The target is the DUF1659 domain-containing protein of Anaerovibrio lipolyticus.

Target sequence: MVNRTVVSSALKFGFETEEEKNGQPVIETKTISNMNGLASDEDFQAVAGEIAPLYNKIPDIVYRVDTVALEAA

Starting binder: SNAYIEGTIDWSDEMMNLKLDAVKDLAEAFEENGEEREVEVEDSDGNILTLAITKEGVRVRLREEDGVQTVIIPLERVLRLRRLLDIVLVPQNQ

Backbone model:
Amino acid sequence: MVNRTVVSSALKFGFETEEEKNGQPVIETKTISNMNGLASDEDFQAVAGEIAPLYNKIPDIVYRVDTVALEAA
Amino acid sequence: SNAYIEGTIDWSDEMMNLKLDAVKDLAEAFEENGEEREVEVEDSDGNILTLAITKEGVRVRLREEDGVQTVIIPLERVLRLRRLLDIVLVPQNQ
């Protein structure tokens, strides 16, 4: 049996730039670290909505990024 | 309408994290005690972030090598952020 533990969580904002590479827009990212990994995706989305206006541009995508440790039981 | 102007600073990840932590603490003291406070934080590159809360909101001043930038976060957004950040930014002890 393998145990999973969320050891860190982050909220990441993606901003499309005007540049392209291989036909894809180049995406610049900004990251809010030290998020509570036990909080729901809905809570992450709500807080993202309040943080996004504080940046100088409108994010095109929002990610939740969890780092998970695996341990044998 | 003034909330739109708040997005003129290109916040680094470290400074945004420091700003959110400070805003949460300032808003908590303001809501609980009516305390109008000012705090100063420094990132690892020596940039200085100064925040002051009043009835108008949080005035954020960022000093960098290139100069100084100032924005105001409206009080209503500050209070919403404080409540959400209590849930999602700081690990809770149970």

All structures and binding outcomes here are computed predictions, with no measurements behind them.

What happens with L20S and L85I? The binder's Leu20, in helix 1, packs against target Ile32 and Ile51, while its Leu85, in helix 2, grazes target Val47.

Prediction: The pair is expected to reduce affinity sharply, and no reliable complex emerges. Serine probably leaves a hydrophobic patch uncovered, though either substitution could be responsible.

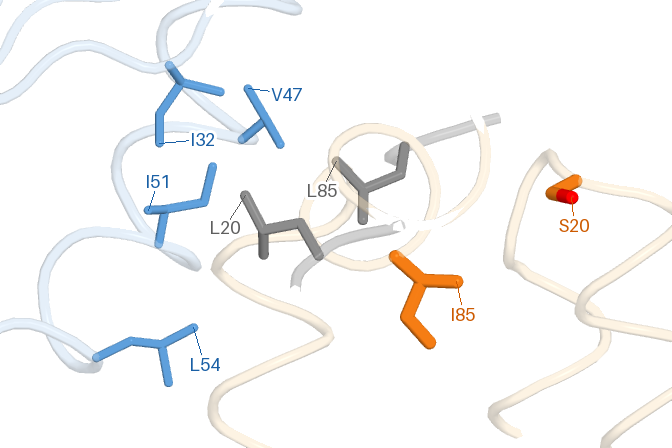
L20S and L85I overlaid on the earlier pose, with old side chains gray, new ones orange, and target Ile32, Val47, Ile51 and Leu54 blue. Here and below, any dashes link polar atoms that lie close in one sampled model; the discussion ignores those that don't recur across predictions.

What does L85N do alone, given the binder leucine's light contact with target Val47?

Prediction: The effect is strongly negative, with no dependable pose. So small a contact hardly explains this; leucine may also support the binder's fold.

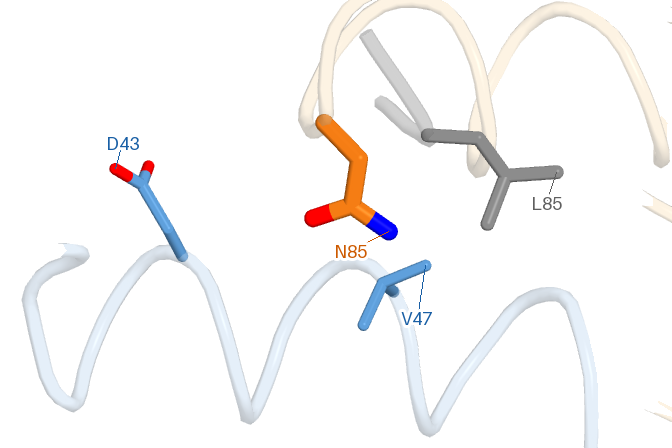
L85N overlaid on the earlier pose, near target Asp43 and Val47.

How do I73K and Q92L fare? The binder's Ile73, in strand 4, rests on target Leu54; its loop residue Gln92 has no steady partner.

Prediction: They are expected to enhance affinity, and both are carried forward. Lys73 only brushes Leu54, but Leu92 packs on target Asn34, and binder Val90 gains a backbone hydrogen bond to that asparagine. A better-anchored tail may outweigh the packing lost at binder Arg77 and Leu81.

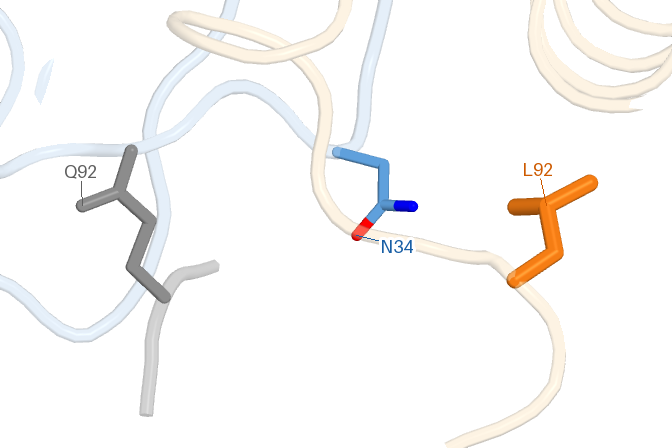
Q92L beside target Asn34, with the old binder overlaid on the new pose.

What about L84A with V88T? In binder helix 2, Leu84 covers target Ala46, Val47 and Glu50. Binder Val88 packs on target Met35, Asp43 and Val47 and shares a backbone hydrogen bond with Asn36.

Prediction: Binding is expected to weaken greatly, and the binder finds no convincing placement. Shrinking one side chain and making the other polar likely undermines the packing around Val47.

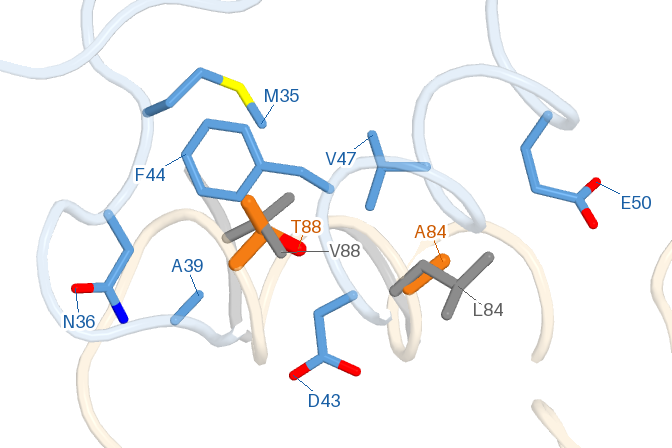
L84A and V88T among target Met35, Asn36, Asp43, Val47 and Glu50.

Where do I5N and L85W lead? The binder's loop residue Ile5 lies against target Asn56, Lys57 and Ile58, and its Leu85 skims Val47.

Prediction: The effect is strongly negative, leaving no trustworthy complex. Asparagine may forfeit nonpolar packing, or tryptophan may be too bulky; this step cannot separate the two.

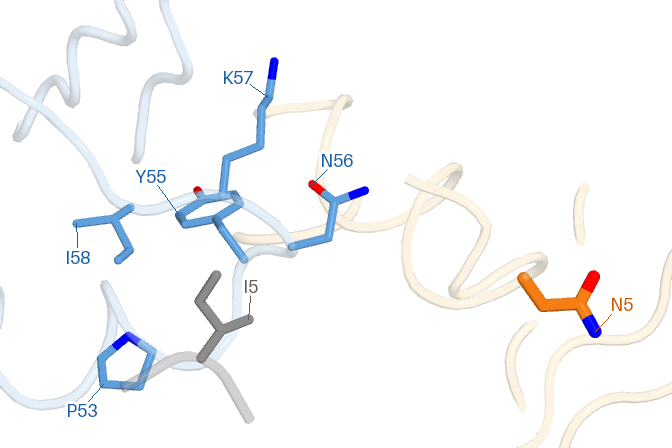
I5N overlaid on the earlier pose, near target Asn56, Lys57 and Ile58.

What follows from R77H and R80S? Both arginines, in binder helix 2, form salt bridges with target Glu50, and Arg80 also packs against it.

Prediction: Affinity is expected to fall steeply, with no confident docking. Serine is uncharged and histidine largely so, which probably leaves Glu50 without a partner.

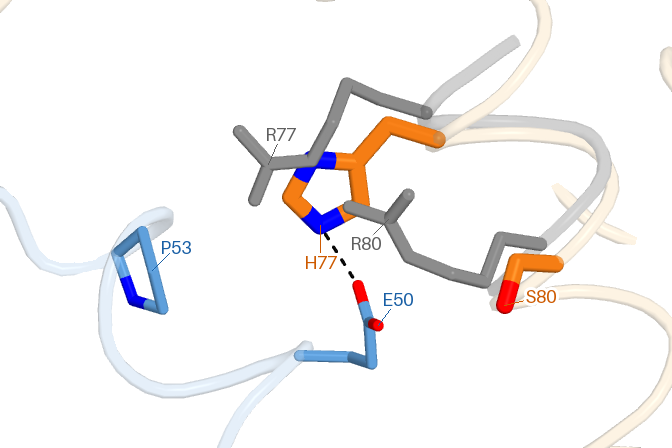
R77H and R80S near target Glu50 and Pro53.

And R77N alone, which changes just one of the binder's salt-bridging partners for target Glu50?

Prediction: This is predicted to weaken binding greatly, again without a reliable pose. Asparagine lacks arginine's reach and charge, and binder Arg80 apparently cannot compensate.

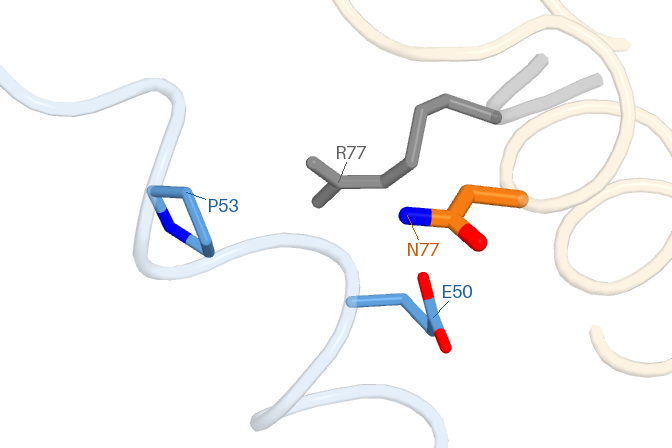
R77N near target Glu50 and Pro53.

What does D21Y do in binder helix 1, where Asp21 has no lasting target contact?

Prediction: The effect is positive, and Tyr21 joins the best design so far. It hydrogen-bonds to target Asn34, plausibly thanks to its longer reach. Binder Val90 gains packing on target Met35, although binder Asn17 loses contacts with Thr31 and Ile32.

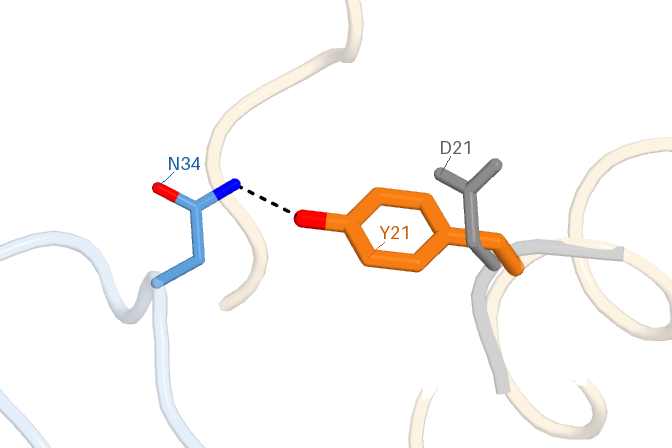
D21Y beside target Asn34.

How about S12A with K73Q? The binder's loop residue Ser12 grazes target Lys30, and its Lys73 now packs on target Leu54.

Prediction: Together they are expected to reduce affinity markedly. Ala12 has no steady contact, Gln73 only skims target Pro53 and Leu54, and binder Trp11 loses its hydrogen bond to the Leu54 backbone. A looser hold there may outweigh new packing by binder Asn17 and Leu81.

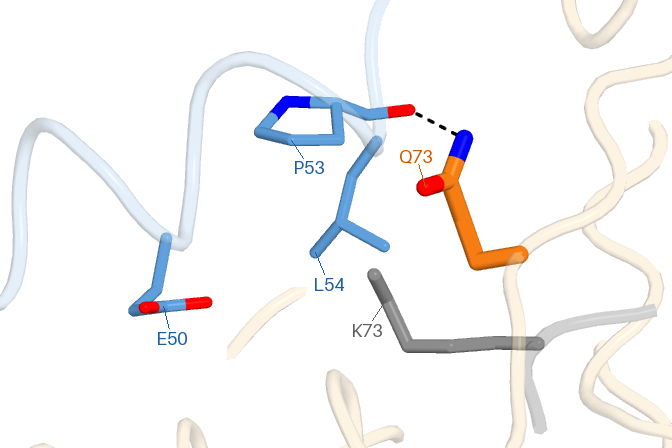
K73Q near target Glu50, Pro53 and Leu54.

What comes of N17Q and R80K? The binder's Asn17, in helix 1, hydrogen-bonds to target Ser33, while its Arg80 packs and pairs with Glu50.

Prediction: The pair is predicted to strengthen binding and is kept. Gln17 packs on target Ile32 and Ser33 and hydrogen-bonds to the Ser33 backbone, while Lys80 preserves the packing and salt bridge. Glutamine's extra length may help, though neither substitution is tested alone.

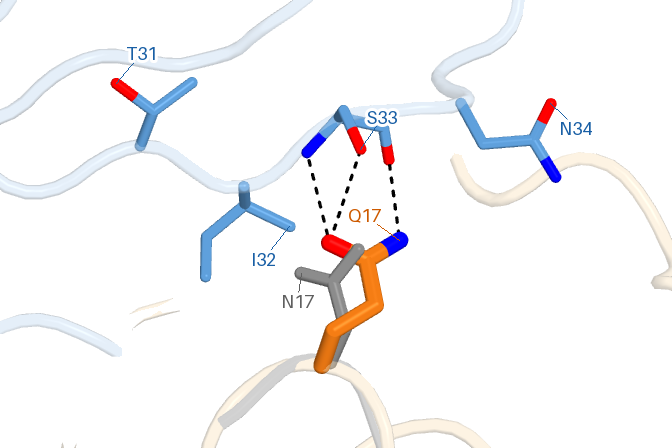
N17Q beside target Thr31, Ile32, Ser33 and Asn34.

What happens with E6V and D13Y? The binder's loop residue Glu6 leans on target Leu54. Its Asp13, in helix 1, packs on target Lys30 and Thr31 and hydrogen-bonds to the Thr31 backbone.

Prediction: The effect is strongly negative, and no credible pose remains. Tyrosine may be too large for aspartate's close fit, though valine could share the blame.

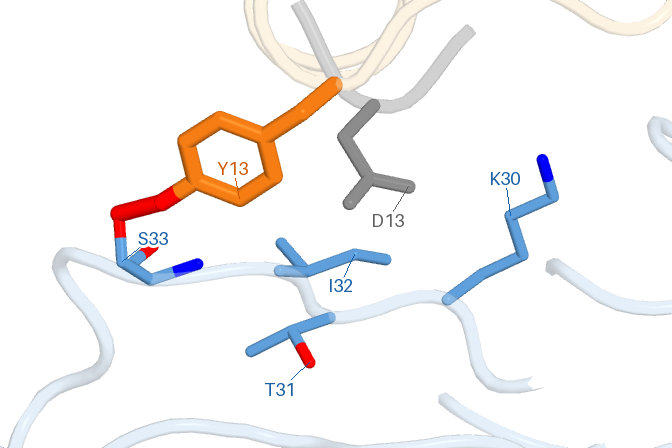
D13Y near target Lys30, Thr31, Ile32 and Ser33.

What about K19D, where the lysine in binder helix 1 just reaches target Leu54?

Prediction: A large loss of affinity is expected. Asp19 makes no steady contact, and the binder loses Glu6's packing on target Leu54, Asp10's salt bridge with Lys30 and Asp13's hydrogen bond to Thr31. Reversing the charge may unsettle this acidic stretch of the binder.

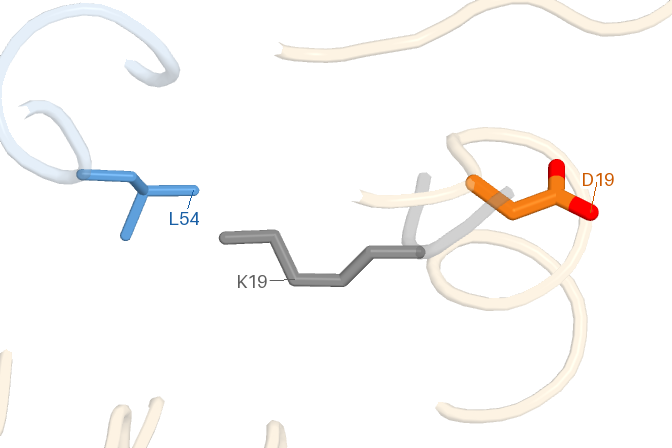
K19D near target Leu54.

How does V68E fare in binder strand 4, where Val68 has no regular contact with the target?

Prediction: The effect is about neutral, and Val68 stays. Glu68 also lacks a partner, which probably explains this, despite added packing by binder Trp11 and Leu84.

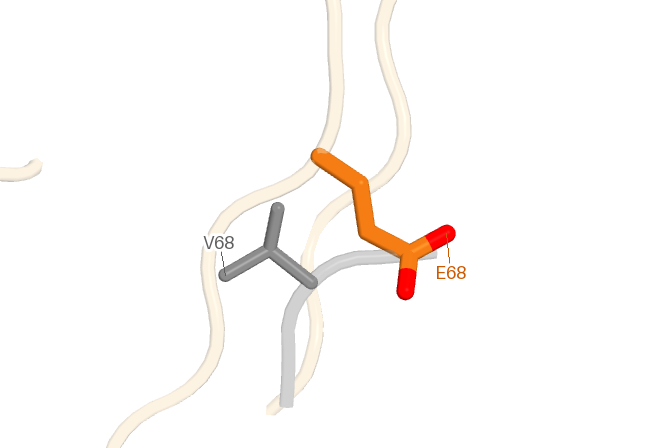
V68E, with no target residue close enough to draw.

What do E6M and I9K bring? Among the binder's loop residues, Glu6 packs on target Leu54, and Ile9 brushes Leu54 and Asn56.

Prediction: They are predicted to weaken binding. Met6 has no steady contact and Lys9 only grazes Asn56. Although binder Tyr4 gains packing on target Pro53, uncovering Leu54 is the likely cost.

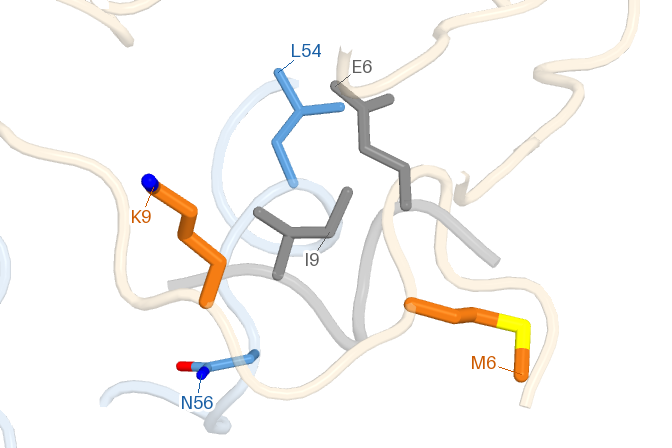
E6M and I9K near target Leu54 and Asn56.

Where do M16A and L81A lead? Met16, in binder helix 1, packs on target Ile32, Leu54 and Tyr55; Leu81, in binder helix 2, lightly touches Val47, Glu50 and Ile51.

Prediction: Affinity is expected to drop sharply. Ala16 retains Ile32 and Tyr55, adding a backbone hydrogen bond to the latter, but loses Leu54; Ala81 merely skims Glu50. Binder Lys19 and Lys73 gain contacts, while the salt bridge to target Lys30 disappears. The alanines probably leave the hydrophobic interface underfilled.

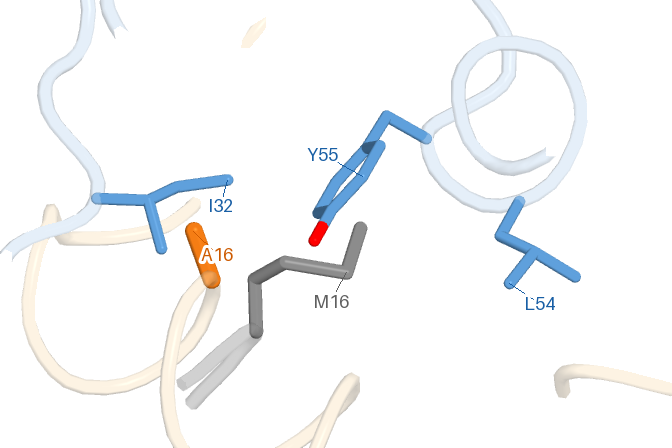
M16A among target Ile32, Leu54 and Tyr55.

What follows from I9Q and L84F? The binder's Ile9 grazes target Leu54 and Asn56, and its Leu84 sits on Ala46 and Val47.

Prediction: The effect is negative. Phe84 extends its packing to target Glu50 and binder Tyr4 meets Leu54, while Gln9 brushes only Asn56. The contacts do not clearly explain the decline, although both unfavorable steps at position 9 lose its touch on Leu54.

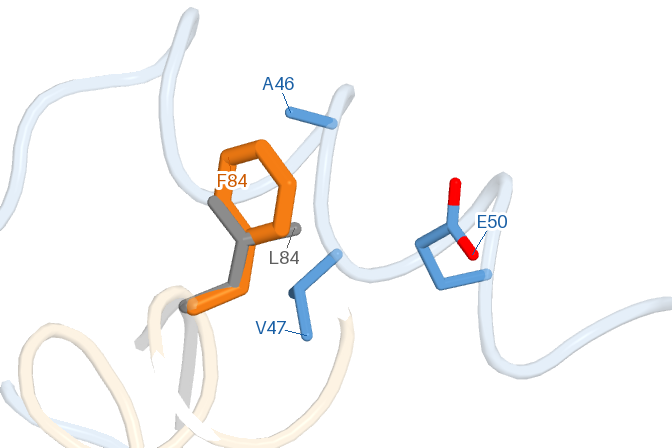
L84F against target Ala46, Val47 and Glu50.

What does L89V do, where the binder's loop leucine lightly touches target Ile32 through Met35?

Prediction: It is expected to weaken binding greatly. Val89 skims target Asn34 through Asn36 instead, and binder Val90 loses its packing on Met35. The shorter, beta-branched side chain may shift the tail.

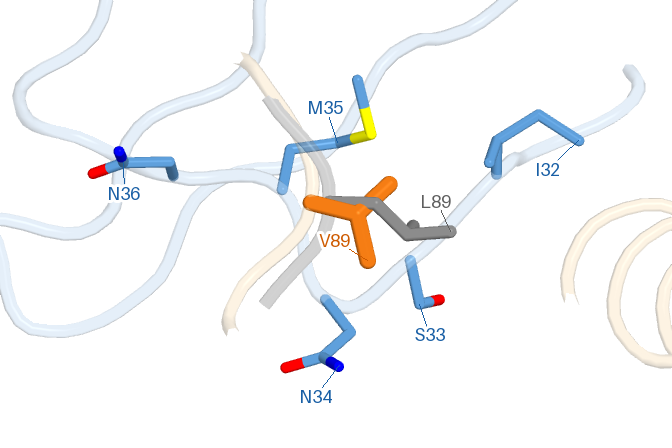
L89V beside target Ile32 through Asn36.

The best design overall carries N17Q, D21Y, I73K, R80K and Q92L. It has a confidently modelled interface and is predicted to bind far more strongly than the start.

Final binder: SNAYIEGTIDWSDEMMQLKLYAVKDLAEAFEENGEEREVEVEDSDGNILTLAITKEGVRVRLREEDGVQTVIKPLERVLKLRRLLDIVLVPLNQ

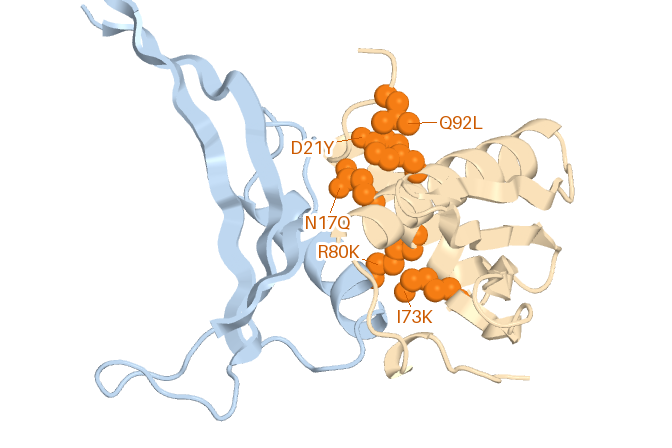
The final complex, target pale blue and binder pale orange, with substituted side chains as orange spheres.

What, then, does this target want? The predictions favor hydrophobic cover for its Ile32, Val47, Ile51 and Leu54, supplied by binder Met16, Leu20, Leu84 and Val88. They favor long, positive side chains at binder positions 77 and 80 for target Glu50, and an acidic Asp10 opposite target Lys30. Along target Lys30 through Asn36, they favor hydrogen bonds from binder Trp11, Asp13, Gln17 and Tyr21 and from the backbone at positions 87, 88 and 90.

The predictions disfavor shrinking the hydrophobic side chains, removing the charge at binder position 77 or reversing it at 19. They also favor keeping binder Leu85 and Leu89, where single substitutions carry large predicted costs despite the leucines' light contacts.